# Designing an antibody against an Acidobacteriota metalloprotease

A phenylalanine in a glycine-rich loop is the most distinctive residue of this site on a metalloprotease from an Acidobacteriota bacterium. The binder is an antibody Fv.

Target sequence, possibly a single domain: MHIAFQRTGGFAGMRTGCEINTENLSPEEATQVAAWVDAANFFSLPEVSRSGGADQFQYKISIEKDGRKHTVETDERATPASLSPLVKWLMAAARRSASG

Starting design: VH: QVQLQESGPGLVKPSETLSLTCSVSGASLGLSNYIWIRQPAGKGLEWIGRFDLQGFSDYNPSLRSRVTMSVDTSKNQFSLKLTSVTAADTAVYYCAREVYDDDDGTFDSYWGQGTLVTVSS VL: DIQMTQSPATLSASVGDRVSITCRASQSIGSSLAWYQQKPGKAPKLLIYKASTLQSGVPSRFSGSGSGSEFTLTISSLQPDDFAIYYCQQLYGFVSTFGQGTKVEIK

A model of the two together, with the target as the first chain:
């Protein structure tokens, strides 16, 4: 499973992001990421969900699994609660990648 | 204290490529935006583009076809190339580093001193 | 592109005056605005970010206000060191833009 993640918005157009291949994760992490994707029902989420407001973080998440690709664009307030654990994990992964 | 310094040729011939380097001291290149700005004599500031270490870049649409930005993390430097220059590209060129801390909401903007580039035969 | 329109272009004032500079965005940018001061031969210096937050080391006579599409920089009591050119910058979009500048000069 391949995940591309980007957070933008807030002030100064700062971008934070990462690309994850679950084959490169530990078996425990790969299982947890897959569980979060399933719990969010990610492939059934709307492609675009916006609450409006100029001062929010914006999220773009693309997942490719078994030949299927789906992209979700959302802001902080429109992000489903079921997706929040994955977003938090992806933010932590993005911060580690930027340090490397 | 973070310091930025532009370097490169002060004179460039028409139709050639303008190349500038920004050296950063007092901080390693990290989670920041790295920006080029220019100012023709007696005129306002023109944002050229930005680059980050994650590989995202954005360019002023009026310049995008002629602009390339790059980074050398081993030298703590980032660079600008502007192709096919004309007299209209004569300006003081600034490099800048923008840092936003999303935990406490602080923002800092660090600018170089600027370097004059003249495009002339 | 988000266009930034700054006014006035030139402002003549005396030491001790209260002066205001306006910046208008072509669309809502929330509070994603910064103000800069530029003196002759020098790089711009950040004064205010997020429309109203004063940068460390900037004198308290400087203040910023506004949100959405209309913003104001105010100098409450103009000092000799404040005669300069002032720029606003939108930091909302991925492509940033500056206002045209306002020259504050001695009356």
């Amino acid at each position: 499973m391949h995940i591309a993640f980007q957070r933008t918005g807030g002030f100064a157009g700062m971008r934070t992001g990462c690309e994850i291949n679950t084959e490169n994760l530990s078996p425990e992490e790969a299982t947890q990421v897959a569980a979060w994707v399933d719990a969010a029902n990610f492939f059934s989420l709307p492609e675009v969900s916006r609450s409006g407001g100029a001062d929010q973080f914006q999220y773009k998440i693309s997942i490719e699994k078994d030949g299927r690709k789906h992209t979700v664009e959302t802001d902080e307030r429109a992000t489903p609660a079921s997706l929040s654990p994955l977003v938090k994990w992806l933010m932590a992964a993005a911060r580690r990648s930027a340090s490397g | 204290q973070v310091q930025l310094q532009e370097s490169g040729p002060g004179l460039v011939k028409p139709s050639e490529t303008l190349s500038l380097t920004c050296s950063v001291s007092g901080a390693s290149l990290g989670l920041s935006n790295y920006i080029w700005i220019r100012q023709p004599a007696g005129k306002g500031l023109e944002w050229i583009g930005r680059f980050d270490l994650q590989g995202f870049s954005d360019y002023n649409p009026s310049l995008r076809s002629r602009v390339t930005m790059s980074v050398d993390t081993s030298k703590n430097q980032f660079s600008l190339k502007l192709t096919s220059v004309t007299a209209a590209d004569t300006a003081v060129y600034y490099c800048a580093r923008e840092v936003y801390d999303d935990d406490d909401g602080t923002f800092d903007s660090y600018w170089g001193q600027g370097t004059l580039v003249t495009v002339s035969s | 592109d988000i266009q930034m329109t700054q006014s006035p272009a030139t402002l003549s004032a005396s030491v001790g005056d209260r002066v205001s500079i306006t910046c208008r965005a072509s669309q809502s940018i929330g509070s994603s605005l910064a103000w800069y001061q530029q003196k002759p031969g020098k790089a711009p210096k950040l004064l205010i970010y997020k429309a109203s937050t004063l940068q460390s080391g900037v004198p308290s006579r400087f203040s910023g206000s506004g949100s959405g599409s209309e913003f104001t920089l105010t100098i409450s009591s103009l000092q000799p060191d404040d005669f300069a050119i002032y720029y606003c910058q939108q930091l909302y979009g991925f492509v940033s833009t500056f206002g045209q500048g306002t020259k504050v000069e001695i009356k």

All structures and outcomes here are computational predictions, judged at the interface rather than measured. Antibody residues are marked heavy or light and numbered sequentially along each chain.

## 1. Heavy L31F and N33Y with light Y49E

The starting design, the first running best, has no reliable pose from which to read contacts. Where does a variant with heavy L31F and N33Y in CDR-H1, plus light Y49E in the framework, stand in predicted binding?

It falls behind and is dropped. Its pose is also uncertain, so contacts cannot explain why.

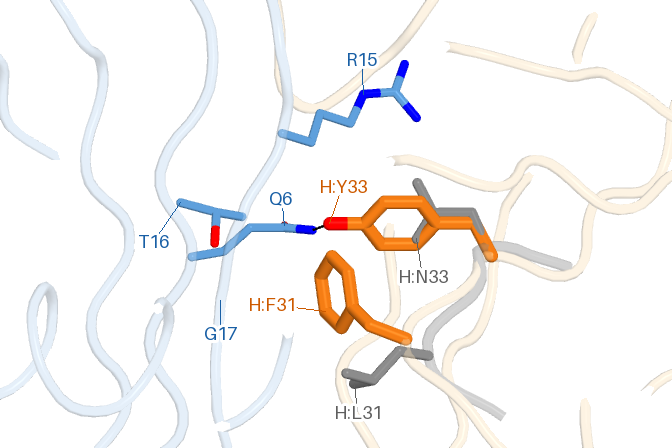
Heavy N33Y and L31F are overlaid near target Q6, R15 and T16, with old side chains gray, new ones orange and target residues blue. Here and below, any dashes link polar atoms that lie close in one sampled model; some don't hold up in repeat predictions, and the text doesn't count them.

## 2. Light S31G, Y49I, L91I and F94V

These positions span CDR-L1, the framework and CDR-L3, and their contacts are unknown. How do light S31G, Y49I, L91I and F94V affect the bound state?

It is predicted to be destabilised. No dependable pose emerges to suggest a cause, and the starting design stays.

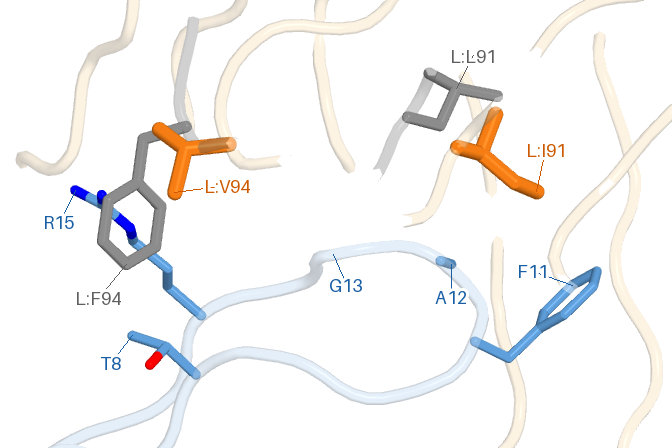
Light L91I and F94V appear near target F11, A12 and R15.

## 3. Heavy V99K

Heavy V99, in CDR-H3, has no assignable contacts. Is heavy V99K expected to bind at least as well as the running best?

Yes, it surpasses it by far and becomes the running best. The complex now has a credible pose, although heavy K99 only grazes target M14. So small a contact hardly explains the gain; lysine may instead influence the shape of its loop.

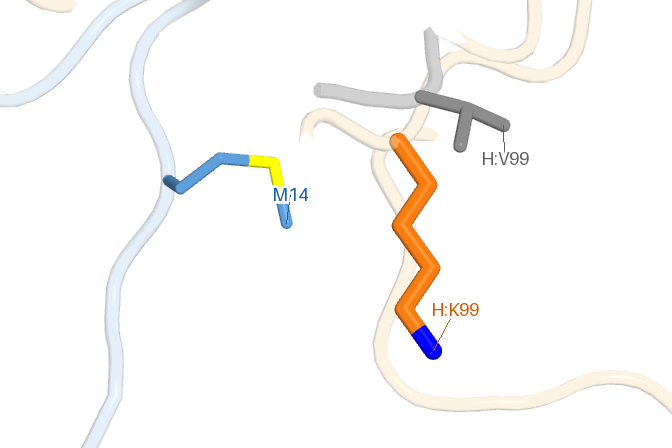
Heavy V99K is shown beside target M14.

## 4. Heavy S32N and K99I with light L91H

Heavy S32 has no lasting target contact, and heavy K99 brushes target M14. Light L91 rests against target F11 and A12, with a backbone-to-backbone hydrogen bond to the latter. With heavy S32N, heavy K99I and light L91H, does predicted binding remain the same?

No, it decreases sharply, and the variant is discarded. The pose becomes unreliable. Losing the lysine is a plausible cause, but this variant does not isolate it.

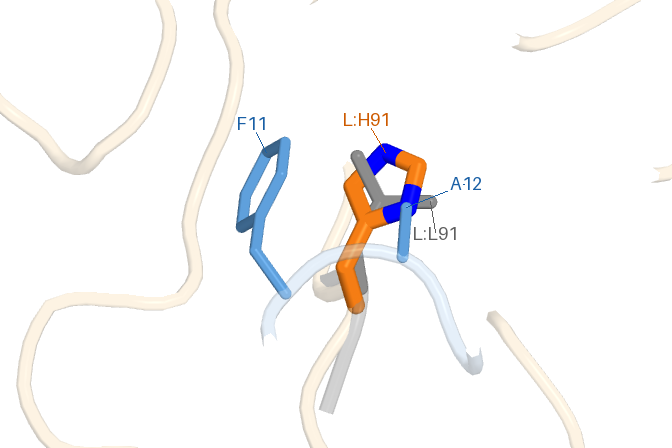
Light L91H is overlaid near target F11 and A12.

## 5. Heavy Q54E

Heavy Q54, in CDR-H2, hydrogen-bonds to the backbone of target R15. Where does heavy Q54E stand relative to the running best?

It is about level in predicted binding and is not kept. The glutamate makes no persistent contact, suggesting that the hydrogen bond contributes little.

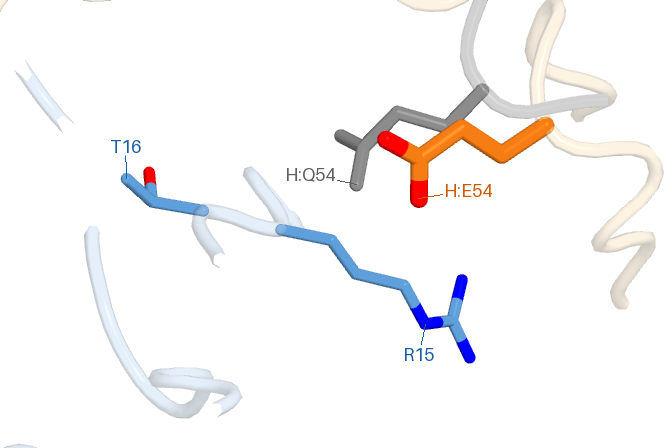
Heavy Q54E appears with target R15 and T16.

## 6. Light L91D

Light L91 lies against target F11 and A12 and shares a backbone hydrogen bond with that alanine. What does light L91D do to the bound state?

The modelled bound state is destabilised, so leucine stays. Aspartate preserves those contacts; elsewhere, light S31 gains a backbone hydrogen bond to target D55, and light F94 loses its packing against target G13. Placing a charge beside a phenyl ring probably costs favourable interactions with water.

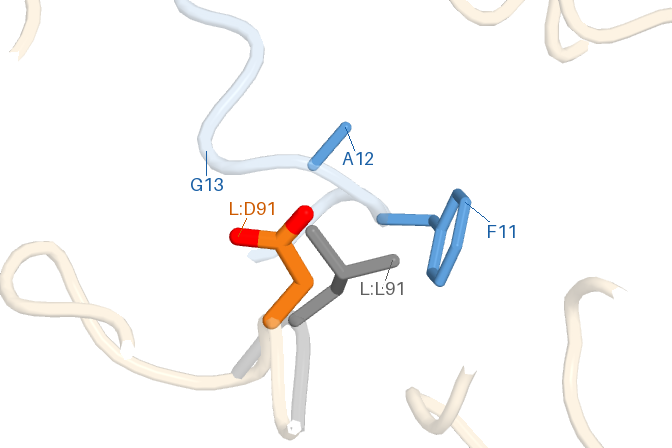
Light L91D is shown with target F11, A12 and G13.

## 7. Heavy D102E with light S28R, S32N and Y92A

Heavy D102, in CDR-H3, forms salt bridges with target R7 and R95 and leans on target F57. In CDR-L1, light S28 skims target A54 and light S32 meets target F11, while light Y92 in CDR-L3 rests on target A54. Do heavy D102E and light S28R, S32N and Y92A together at least match the running best?

Yes, they surpass it in predicted binding, and all four carry forward. Light R28 packs and forms a salt bridge with target D55. Heavy E102 keeps the bridges but leaves target F57, and light N32 and A92 retain their predecessors' partners. Heavy Q54 loses its hydrogen bond, and light F94 parts from target G13 and R15. The new charge pair may help, but no single substitution can be credited.

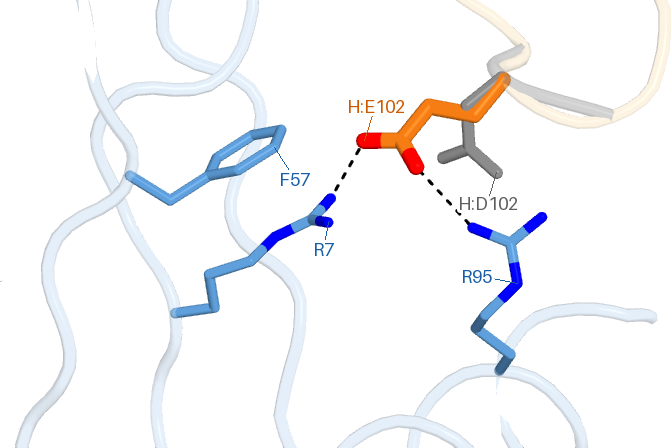
Heavy D102E is overlaid near target R7, F57 and R95.

## 8. Light F94E

Light F94, in CDR-L3, now sits against target T8. If light F94E is the only difference, does predicted binding remain the same?

No, it decreases, and the variant is set aside. Light E94 pairs with target R15, heavy L31 reaches target A98, heavy Q54 regains its hydrogen bond, and heavy E102 meets target F57. However, heavy E102 and light R28 lose their salt bridges, which probably outweighs these gains.

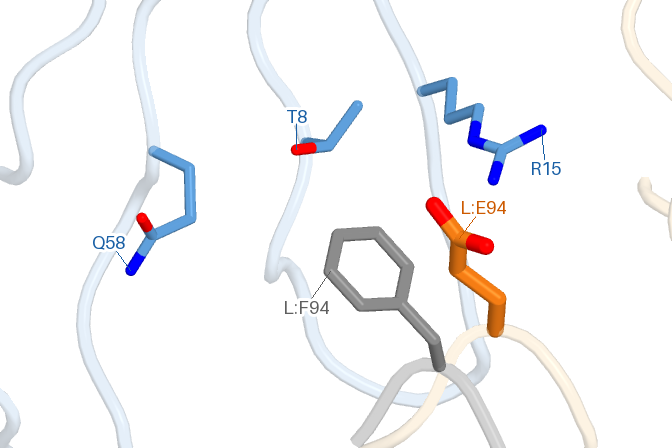
Light F94E appears with target T8, R15 and Q58.

## 9. Heavy S32A

Heavy S32, in CDR-H1, has no consistent partner on the target. Where does heavy S32A place in predicted binding?

It is roughly level with the running best and is not adopted. Alanine finds no partner either, which likely explains the indifference.

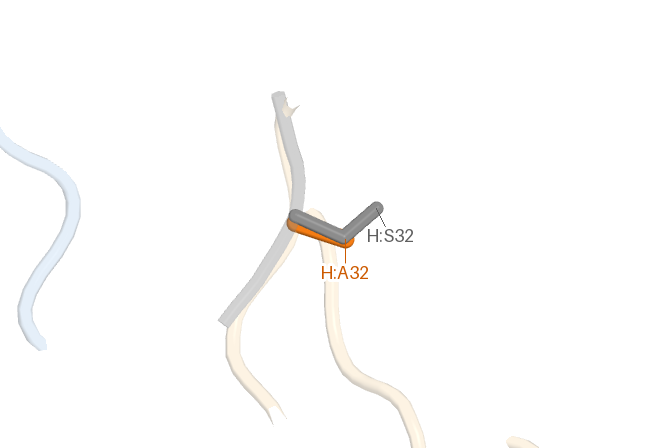
Heavy S32A is shown with no target residue near enough to draw.

## 10. Heavy Y100L

Heavy Y100, in CDR-H3, presses against target F11. How would you characterise the impact of heavy Y100L on the bound state?

It is predicted to be greatly destabilised, so tyrosine stays. No trustworthy pose remains. Leucine is hydrophobic but lacks tyrosine's flat ring and hydroxyl, suggesting that hydrophobicity alone is insufficient here.

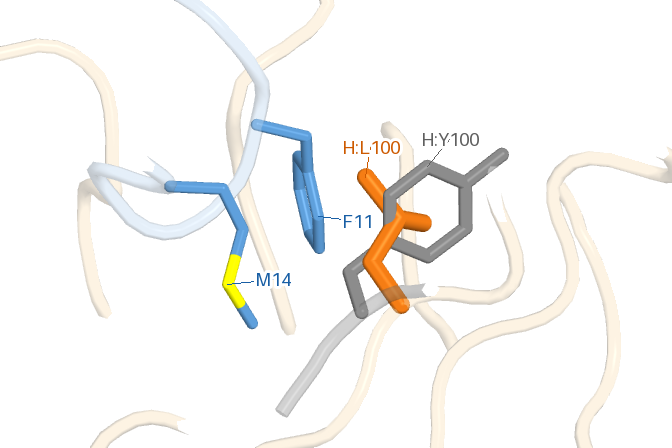
Heavy Y100L appears beside target F11 and M14.

## 11. Heavy L31P and Q54K with light F94E

Heavy L31 grazes target M14, heavy Q54 has no stable contact, and light F94 rests on target T8. You need a binder at least as good as the running best. Does combining heavy L31P, heavy Q54K and light F94E clear that bar?

Yes, it is predicted to surpass it, and all three carry forward. Heavy P31 still only grazes target M14, while heavy K54 and light E94 hold no lasting contact, leaving the gain unexplained. Since light F94E alone is unfavourable, the heavy substitutions presumably offset or alter its effect.

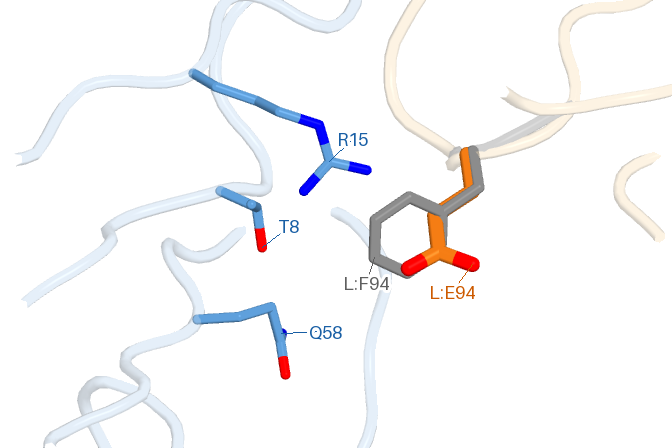
Light F94E is shown near target T8, R15 and Q58.

## 12. Heavy Y100K

Heavy Y100 still lies against target F11. With heavy Y100K as the sole substitution, is predicted binding unchanged?

No, it drops steeply, and tyrosine is retained. The pose again becomes uncertain. With both leucine and lysine faring badly, ring-against-ring packing looks important.

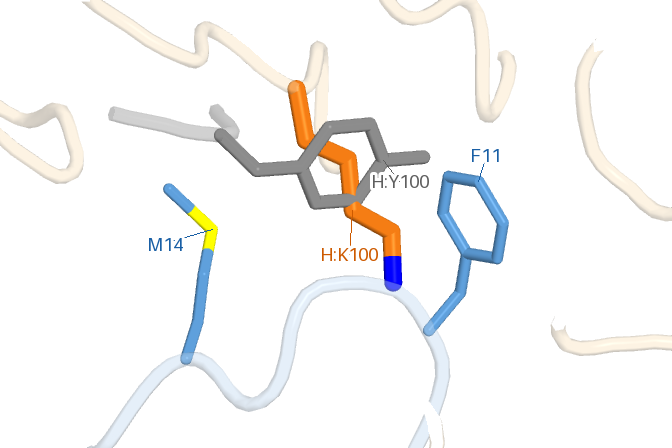
Heavy Y100K appears with target F11 and M14.

## 13. Heavy D58S

Heavy D58, in CDR-H2, forms a salt bridge with target R15. Where does heavy D58S stand against the running best?

Predicted binding is about level, and aspartate stays. Serine makes no sustained contact, but light E94 now pairs with target R15, so one acid apparently covers for the other.

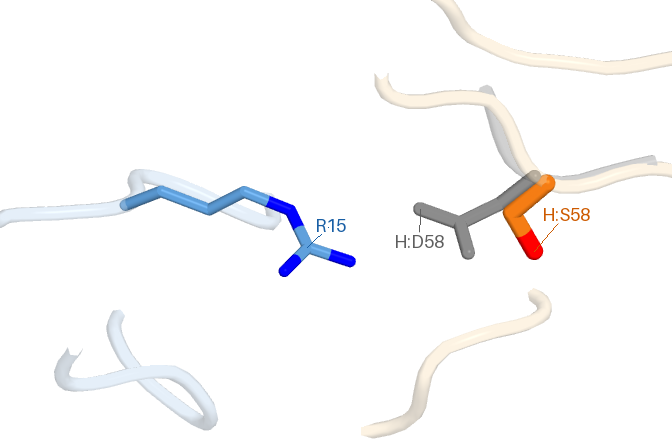
Heavy D58S is shown beside target R15.

## 14. Heavy N33D, E98Q and D103S with light L91M

Heavy N33 hydrogen-bonds to the backbone of target A12 and G13. In CDR-H3, heavy E98 brushes target A12 and M14, and heavy D103 pairs with target R95. Light L91 holds target F11 and A12. How do heavy N33D, E98Q and D103S with light L91M affect the bound state?

The computed bound state is destabilised, and none is kept. Heavy D33 only skims target A12, heavy Q98 and S103 lack steady partners, heavy E102 loses its bridge to target R95, and heavy F107 leaves target A12. Light M91 keeps leucine's contacts and adds a backbone hydrogen bond to target G13, while heavy R50 bonds to the backbone of target A12 and G13. Losing the bridges to target R95 may matter, though the causes cannot be separated.

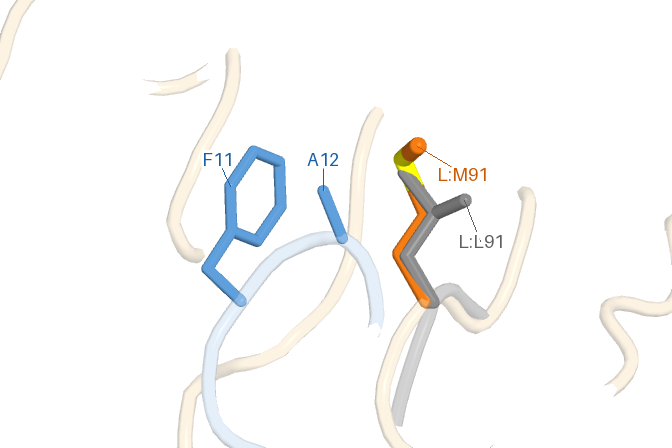
Light L91M appears with target F11 and A12.

## 15. Heavy K99G with light R28S, N32V and A92Y

Heavy K99 lightly contacts target M14, light R28 pairs with target D55, and light N32 and A92 rest on target F11 and A54 respectively. With heavy K99G and light R28S, N32V and A92Y, does predicted binding hold steady?

No, it decreases greatly, and the variant is dropped. It has no convincing pose. Every design lacking heavy K99 shares that problem, which implicates the lysine's loss, although the light substitutions may contribute.

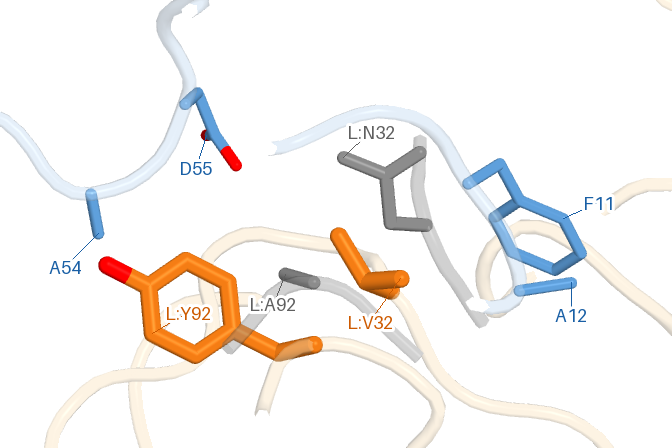
Light N32V and A92Y are shown with target F11, A12, A54 and D55.

## What this target wants

The overall best is variant 11, predicted to bind far better than the start, with a confidently modelled interface. It carries heavy L31P, Q54K, V99K and D102E, and light S28R, S32N, Y92A and F94E.

Final design: VH: QVQLQESGPGLVKPSETLSLTCSVSGASLGPSNYIWIRQPAGKGLEWIGRFDLKGFSDYNPSLRSRVTMSVDTSKNQFSLKLTSVTAADTAVYYCAREKYDEDDGTFDSYWGQGTLVTVSS VL: DIQMTQSPATLSASVGDRVSITCRASQRIGSNLAWYQQKPGKAPKLLIYKASTLQSGVPSRFSGSGSGSEFTLTISSLQPDDFAIYYCQQLAGEVSTFGQGTKVEIK

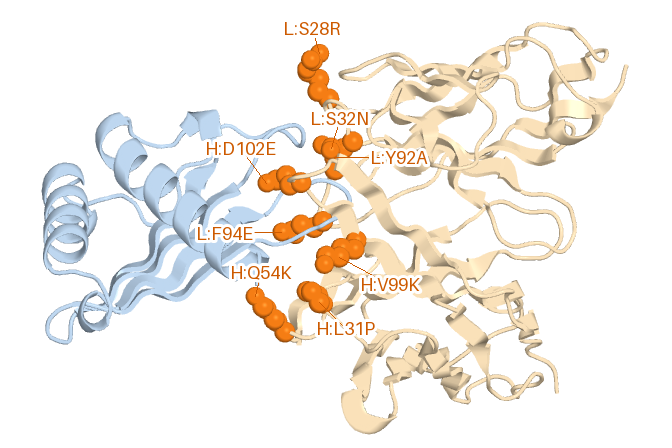
The final complex shows the target in pale blue and the binder in pale orange, with side chains that differ from the start as orange spheres.

The predictions favour enclosing target F11 with aromatic heavy Y100, heavy F107 and light Y49, alongside light N32, K50 and nonpolar L91. The neighbouring target backbone takes hydrogen bonds from heavy N33 and the backbone of light L91, while small light A92 meets target A54.

Around this core, they favour complementary charges: acidic heavy E102 for target R7 and R95, heavy D103 for target R95, and basic light R28 for target D55. Target R15 lies against heavy F56 and pairs with heavy D58, though light E94 appears able to stand in for that acid. Lysine is strongly favoured at heavy 99 despite its slight contact.

The predictions argue against replacing heavy K99, removing the ring of heavy Y100, putting an acid at light 91, or gaining a salt bridge at the expense of established ones.